User: How does a nanobody grip a site where acidic side chains, which are costly to pull out of water, lie among aliphatic and aromatic ones? The target is a DUF4468 domain-containing protein from Chryseobacterium koreense.

Target sequence: MMPLKPFMILIMTILTFQSCRKNNDKIELAFEKEFSDSIKKNNAELFKYNYDELTPQKSYFVNSKLRFLKVHLGPELGSIDAKIYFDEKTKSIKKNVLRIIEVEDWKTEKLVDTIFVIYPNEKITHAYVNNKLATNKFNKRVYNWNKEFINNLKTDTEEKYNSR

Starting nanobody: QVQLVESGGGLVQAGGSLRLSCAASGFTTKSYTWRWYRQAPGKEREWVAAISYLLPFEYYADSVKGRFTISRDNAKNTVYLQMNSLKPEDTAVYYCNVREKQRDGSYEDYWGQGTQVTVSA

Co-folded model of the target and the binder:
């Protein structure tokens, strides 16, 4: 028979352990609000399609031009969440808020949660860990991957939208 | 049906280099991970390296870190393993593996036939 006090202590220990996990949830919520507010301010038209054959991406058009894009991709271990802002005049990538959860240690399957804020035209990369700015050093590898990935996604999205 | 075609194995002297390739076709999603494994005679199969289709990061076993490089060419649906500074202990059959996430959320593993790498003293 399990006394109530030991059972309650076990539940509290589990909850305390889970609350100590390192993550970016609070700052991700702030970036989600910023993105949502930008969509509302521009009265953008939603267009969805399924780029990875799993989860439909959300793209947002203003005057038939792609202005915002939100994507979630879930590889085997980890995830990618991106909020992409396109420049109204140049149509180039203005800003990408990119959350990457990835395996750091394959033995333990330890995950790392990083938010990159990328401004491609200025070659700026900010990295956030545990809801705090951890580094503002330019990250060439993340920058190059982001540029290639987003350009391909942009082209595919525009083609699907125009053929709707 | 996913198909994997491996190439690049062979015989090389210690200190030499080889480049393995694995070309794939037939994926139904873009949510998969490329992996290299190896198995020496009488040993268990061991993981060597991994790279996802979408993530910009590479992963290596400690025994090959700094000597081996995994890379991908998504346009050709091909993964590479550049093996430098080869040692006799690297002698093994090298296997290409892909794990693909299906639309129902399950995972499927696909394996190549393997390619022999022999490193002589």
């Amino acid at each position: 028979m399990m006394p109530l006090k030991p059972f309650m202590i076990l539940i509290m220990t589990i909850l305390t352990f889970q609350s100590c996990r390192k993550n970016n949830d609070k700052i991700e919520l702030a970036f989600e609000k910023e993105f949502s507010d930008s969509i509302k301010k521009n009265n953008a038209e939603l267009f969805k399609y399924n780029y990875d054959e799993l989860t439909p991406q959300k793209s947002y058009f203003v005057n038939s031009k792609l202005r915002f894009l939100k994507v979630h991709l879930g590889p085997e271990l980890g995830s990618i969440d991106a909020k992409i802002y396109f420049d109204e005049k140049t149509k180039s990538i203005k800003k990408n808020v990119l959350r990457i959860i990835e395996v750091e240690d394959w033995k333990t399957e330890k995950l790392v949660d990083t938010i990159f804020v990328i401004y491609p035209n200025e070659k700026i990369t900010h990295a956030y860990v545990n809801n705090k700015l951890a580094t503002n050093k330019f990250n060439k590898r993340v920058y190059n991957w982001n540029k290639e990935f987003i350009n391909n996604l942009k082209t595919d999205t525009e083609e699907k939208y125009n053929s709707r | 049906q996913v198909q994997l075609v491996e190439s690049g194995g062979g015989l090389v002297q210690a200190g030499g280099s080889l480049r393995l390739s694995c070309a794939a076709s037939g994926f139904t999603t873009k949510s998969y991970t490329w992996r290299w494994y190896r198995q020496a005679p009488g040993k268990e199969r061991e993981w060597v390296a991994a790279i996802s289709y979408l993530l910009p990061f590479e992963y290596y076993a400690d025994s090959v870190k700094g000597r081996f490089t995994i890379s991908r060419d998504n346009a050709k649906n091909t993964v590479y393993l550049q093996m430098n500074s080869l040692k006799p202990e690297d002698t093994a059959v090298y296997y290409c593996n892909v794990r693909e996430k299906q639309r129902d959320g399950s995972y499927e593993d696909y394996w190549g036939q393997g390619t022999q790498v022999t490193v002589s003293a």

Advisor: It has to cover nonpolar surface while finding partners for the polar groups it buries. All structures and binding changes here are computational predictions, not observations. Numbering runs sequentially along each chain, without an antibody scheme. The starting nanobody is our first baseline, and it has no reliably predicted position on the target.

User: What does P56V do in the binder's CDR2?

Advisor: It ranks lower than the baseline. Valine frees the backbone from proline's ring, but neither version docks convincingly, so there are no contacts to explain the drop.

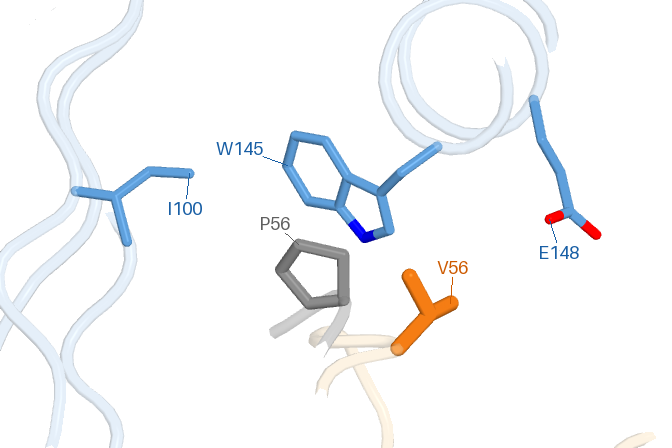
P56V with target Ile100, Trp145 and Glu148, showing the old side chain in gray, the new one in orange and target residues in blue. These views use one predicted model apiece and draw its polar contacts as dashes; the text goes by what most predictions agree on, which may be fewer bonds.

User: And glycine at the same position, P56G?

Advisor: This variant is predicted to bind more weakly. Its placement also stays uncertain, and extra loop flexibility alone appears to offer nothing.

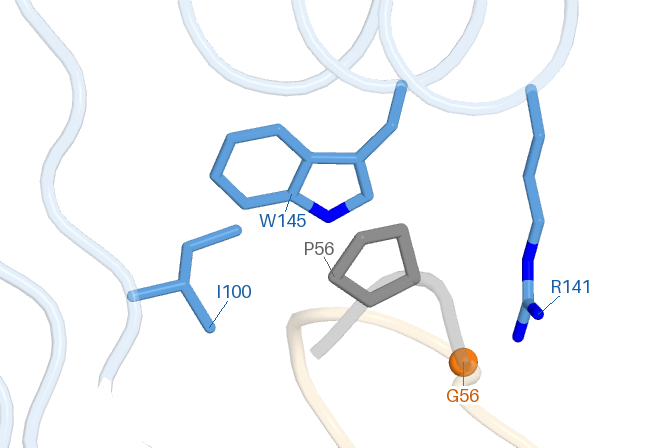
P56G with target Ile100, Arg141 and Trp145.

User: What about K30S in CDR1?

Advisor: Predicted affinity falls. A long cationic side chain becomes a small hydroxyl-bearing one, but with no dependable complex for either, the cause is unclear.

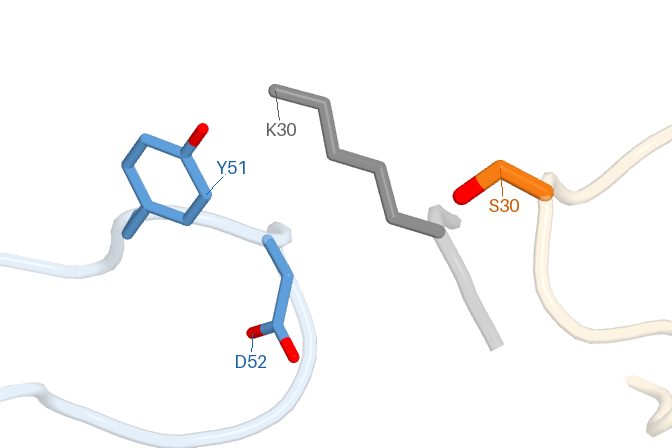
K30S with target Tyr51 and Asp52.

User: Suppose P56V and F57R in CDR2 are combined with S106T in CDR3.

Advisor: The combination ranks higher and becomes the baseline. A defined binding mode now emerges. Binder Val56 lies against target Arg141 and Trp145, with a backbone hydrogen bond to Arg141. Binder Arg57 rests along target Glu102 and Glu104 and forms a salt bridge with Glu102, which phenylalanine cannot do. Binder Thr106 makes no consistent contact. The charge pairing is a plausible contributor, but no single substitution can take the credit, and P56V alone ranks lower.

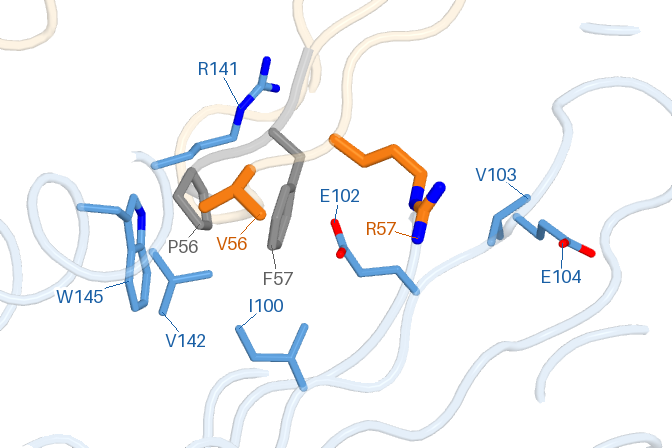
F57R and P56V with target Ile100, Glu102, Glu104, Arg141 and Trp145.

User: What happens if that arginine becomes glutamine, R57Q?

Advisor: Predicted affinity falls sharply. Glutamine can hydrogen-bond, but it is shorter and cannot form the salt bridge with target Glu102, and the complex is no longer well defined. This acidic stretch seems to prefer a long, positive side chain.

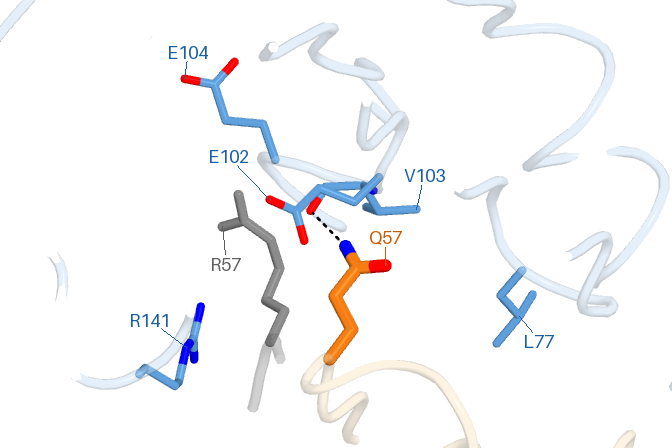
R57Q with target Glu102, Val103, Glu104 and Arg141.

User: How does R103K in CDR3 fare?

Advisor: It is expected to hurt, so the baseline stands. Binder Arg103 leans on target Glu53 and forms a salt bridge with it, whereas the lysine variant cannot be placed with confidence. Both are positive, so arginine's reach or its flat guanidinium group probably matters beyond charge.

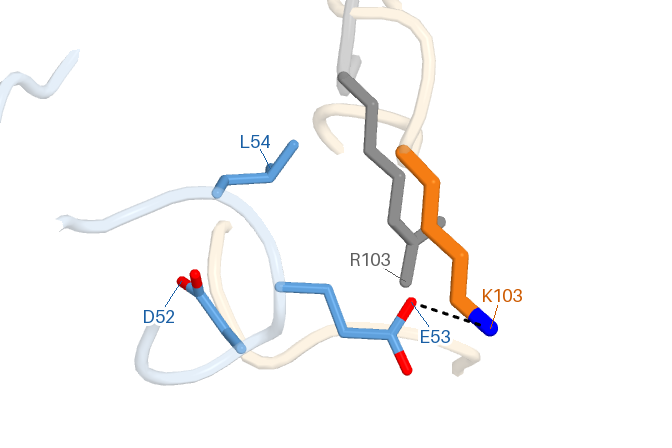
R103K with target Asp52, Glu53 and Leu54.

User: What is the effect of S52D in CDR2?

Advisor: The variant is predicted to bind more tightly and is the new baseline. Binder Ser52 has no lasting target contact, while aspartate there touches target Pro75. Binder Arg57 also trades its salt bridge with target Glu102 for a hydrogen bond to the backbone of target Glu104. A carboxylate is no obvious partner for proline, so the benefit may come indirectly, through the loop's shape.

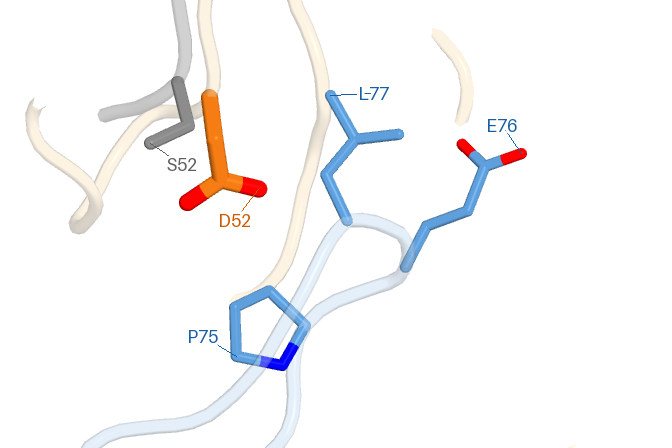
S52D with target Pro75, Glu76 and Leu77.

User: What does K30S do on this baseline?

Advisor: Here it is predicted to be beneficial, and it is carried forward. Binder Lys30 lies against target Tyr51 and Asp52. Serine instead makes a backbone hydrogen bond with that aspartate and touches target Phe149.

CDR2 adjusts too. Binder Leu54 meets target Pro75, binder Leu55 gains a backbone hydrogen bond to target Arg141, and Arg57 regains its salt bridge, although it loses other contacts and binder Asp52 leaves Pro75. The smaller residue may let the loops settle differently. Since K30S ranks lower on the starting nanobody, its value depends on the surrounding sequence.

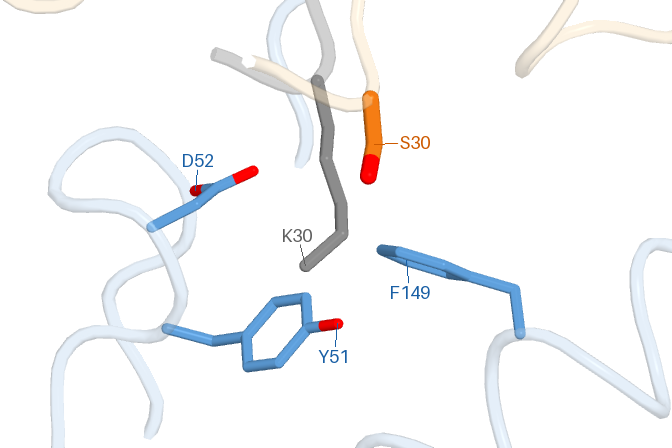
K30S with target Tyr51, Asp52 and Phe149.

User: And asparagine at position 57, R57N?

Advisor: It ranks far lower. Binder Arg57 pairs with target Glu102 and hydrogen-bonds to the backbone of target Glu104, while sitting close to the like charge of target Arg141. Asparagine removes that possible repulsion, yet the docking becomes uncertain. As with glutamine, a shorter neutral amide seems unable to stand in for arginine.

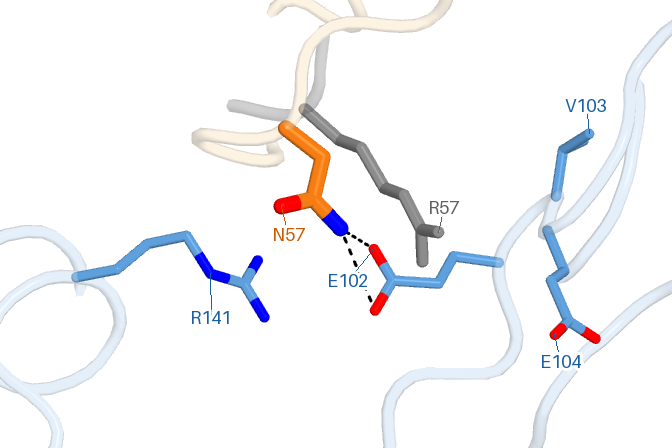
R57N with target Glu102, Val103, Glu104 and Arg141.

User: What comes of L54F in the binder's CDR2?

Advisor: Predicted affinity rises, making this the baseline. The leucine contacts target Leu73, Pro75 and Phe149, with backbone hydrogen bonds to Trp145 and Asn146. Phenylalanine keeps Leu73, Phe149 and the bond to Trp145. It gives up Pro75 and the bond to Asn146, but now presses against Ile80, Trp145 and Asn146. The larger ring probably fills this mostly hydrophobic pocket better.

Nearby, binder Val56 and Arg57 gain backbone hydrogen bonds to target Glu102, and binder Asp52 returns to Pro75. Leu55 loses its bond to target Arg141, and Arg57 moves away from that residue and loses its salt bridge, so that ion pair appears dispensable.

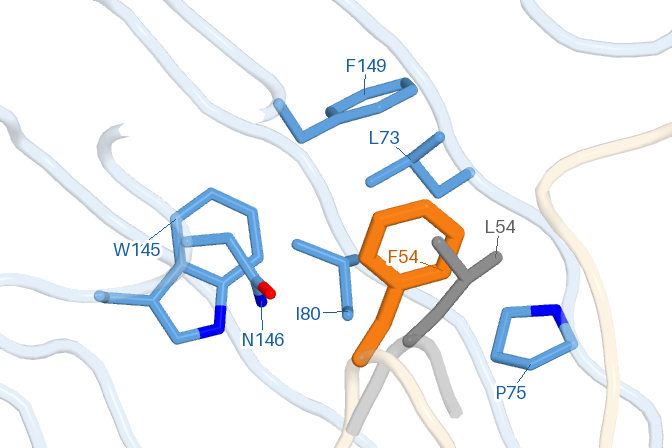
L54F with target Leu73, Pro75, Ile80, Trp145, Asn146 and Phe149.

User: What about Y107I in CDR3?

Advisor: This variant is predicted to bind much more weakly. Binder Tyr107 rests against target Glu76, and with isoleucine no reliable arrangement emerges. A branched aliphatic group may be a poor substitute for a flat ring with a polar tip beside this carboxylate.

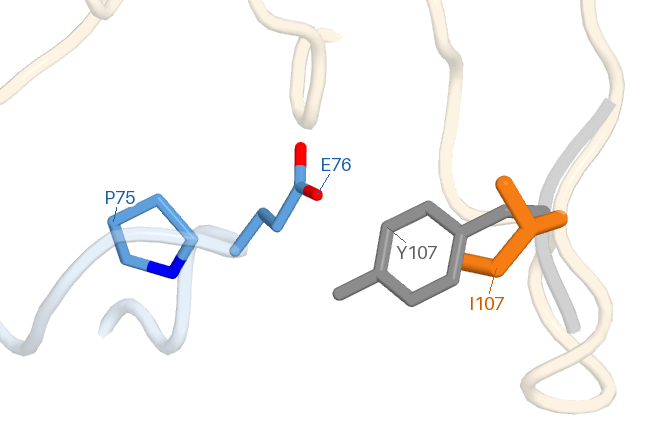
Y107I with target Pro75 and Glu76, the variant overlaid on the earlier design's pose.

User: How does L55Y in CDR2 compare?

Advisor: It is predicted to be strongly deleterious. Binder Leu55 nestles among target Pro75, Leu77, Ile80 and Glu102, while the tyrosine variant has no settled position. The space probably cannot take a bigger, rigid ring and its hydroxyl, even though the neighbouring position accepts phenylalanine.

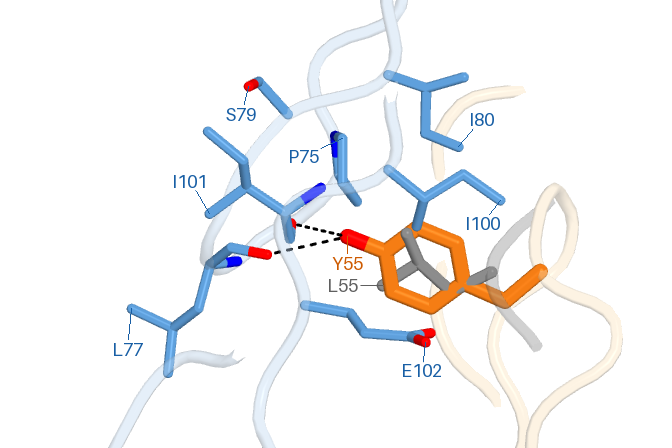
L55Y with target Pro75, Leu77, Ile80 and Glu102.

User: And Y53N in the same loop?

Advisor: It is predicted to be neutral, and the baseline keeps its tyrosine. Binder Tyr53 only grazes target Asn146 and Phe149, and asparagine still brushes Asn146. The ring seems to contribute little here.

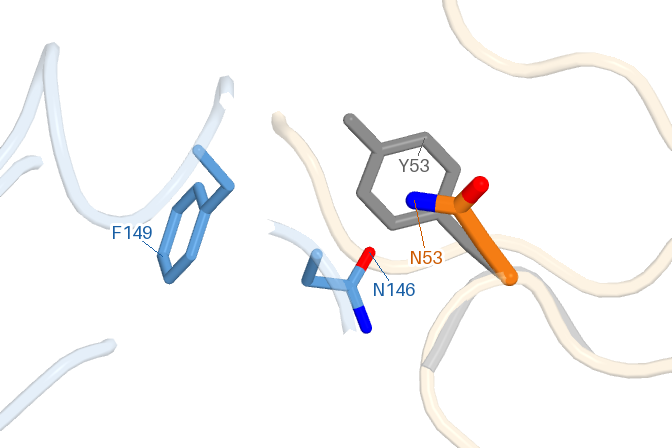
Y53N with target Asn146 and Phe149.

User: What if R35I in CDR1 is combined with Y53N and Y107I?

Advisor: Together they rank far lower, and the nanobody shifts on the target. Binder Ile35 keeps the arginine's contact with target Trp106 but loses its salt bridge to target Glu76. Binder Ile107 still touches Glu76, and Asn53 has no persistent contact. Binder Ser30 and Ser31 gain hydrogen bonds, while binder Asp52 and Leu55 both leave target Pro75. Losing a counter-charge for Glu76 may be costly, but Y107I alone already ranks far lower, so the effect of R35I cannot be separated.

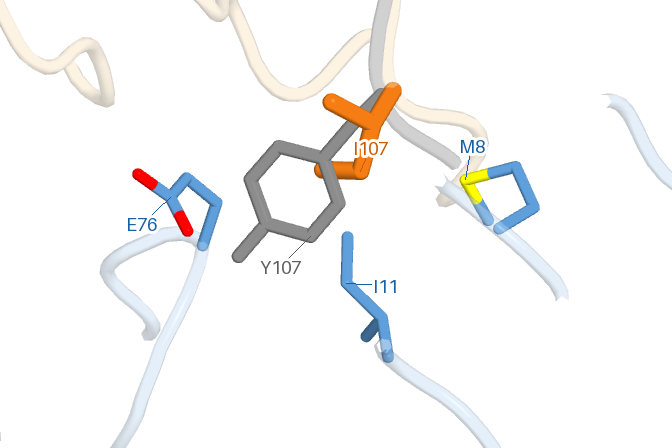
Y107I with target Met8, Ile11 and Glu76, the old binder overlaid on the new pose.

User: What does S31P do in CDR1?

Advisor: It is expected to hurt considerably. Binder Ser31 only skims target Leu54, Gly74 and Pro75, and proline makes no stable contact. CDR2 gains some polar interactions, but binder Ser30, Asp52 and Leu55 lose their contacts with target Phe149, Pro75 and Leu77, respectively. Proline restricts the backbone and removes its NH, so an altered loop shape is a likelier cause than the loss of serine's faint contacts.

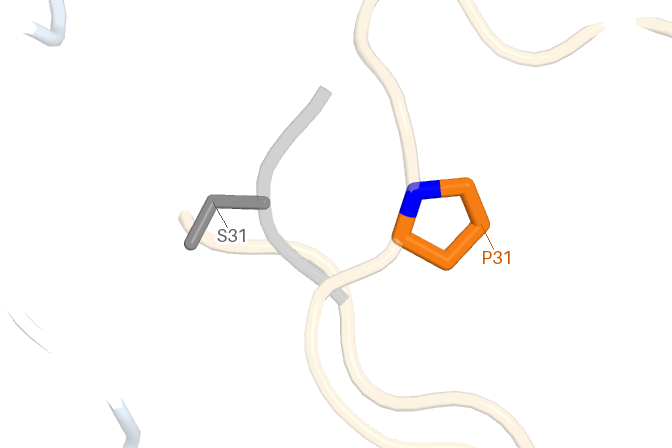
S31P with the old binder overlaid on the new pose and no target residue near enough to draw.

User: And arginine at position 107, Y107R?

Advisor: Predicted affinity falls steeply. Binder Arg107 touches target Glu76 as tyrosine does, adding a salt bridge and a hydrogen bond to its backbone. Binder Ser31 and Phe54 also gain contacts, but Ser30 loses target Phe149, and Asp52 and Leu55 lose target Pro75. Glu76 already pairs with binder Arg35 and Arg99 in the baseline, so another cation may add little. With isoleucine also ranking far lower, tyrosine's ring may help hold the wider arrangement, although the local contacts do not establish this.

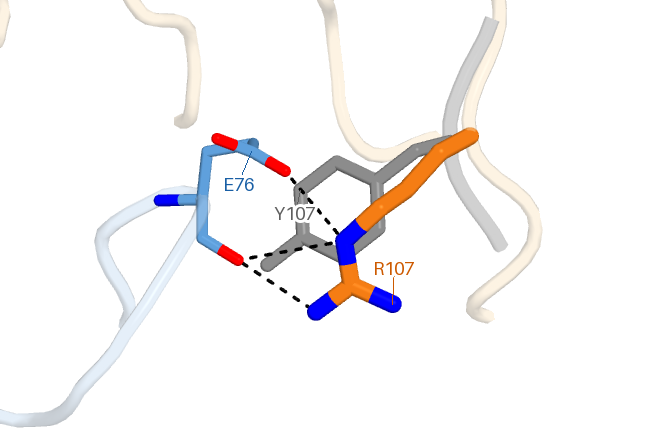
Y107R with target Glu76, the old binder overlaid on the new pose.

User: Which design comes out best overall?

Advisor: The baseline carrying K30S, S52D, L54F, P56V, F57R and S106T. It ranks far higher than the starting nanobody, and its interface is predicted with confidence.

Final nanobody: QVQLVESGGGLVQAGGSLRLSCAASGFTTSSYTWRWYRQAPGKEREWVAAIDYFLVREYYADSVKGRFTISRDNAKNTVYLQMNSLKPEDTAVYYCNVREKQRDGTYEDYWGQGTQVTVSA

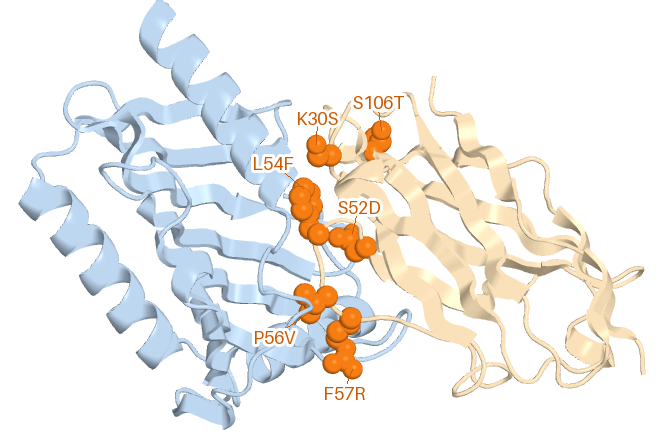
The whole final complex, with the target in pale blue, the binder in pale orange and side chains that differ from the start as orange spheres.

User: So what does this target want from a binder?

Advisor: The predictions favor a CDR2 with closely fitted hydrophobic residues: phenylalanine at 54 among target Leu73, Ile80, Trp145 and Phe149, and leucine at 55 against target Pro75, Leu77 and Ile80. Binder Val56 adds backbone hydrogen bonds to target Glu102 and Arg141. In this setting, aspartate at binder position 52 and serine at 30 are also preferred.

At the acidic patches, they favor arginine at 57 beside target Glu102 and Glu104, arginine at 103 beside target Asp52 and Glu53, and tyrosine at 107 against target Glu76. Binder Arg35 and Arg99 pair with Glu76, Glu58 pairs with target Arg141, and Trp47 and Tyr59 cover target Trp106, though none of these is tested individually.

Binder position 53 tolerates asparagine. The predictions argue against neutral amides at 57, lysine at 103, tyrosine at 55, proline at 31, and isoleucine or arginine at 107, where even a new salt bridge comes with weaker predicted binding.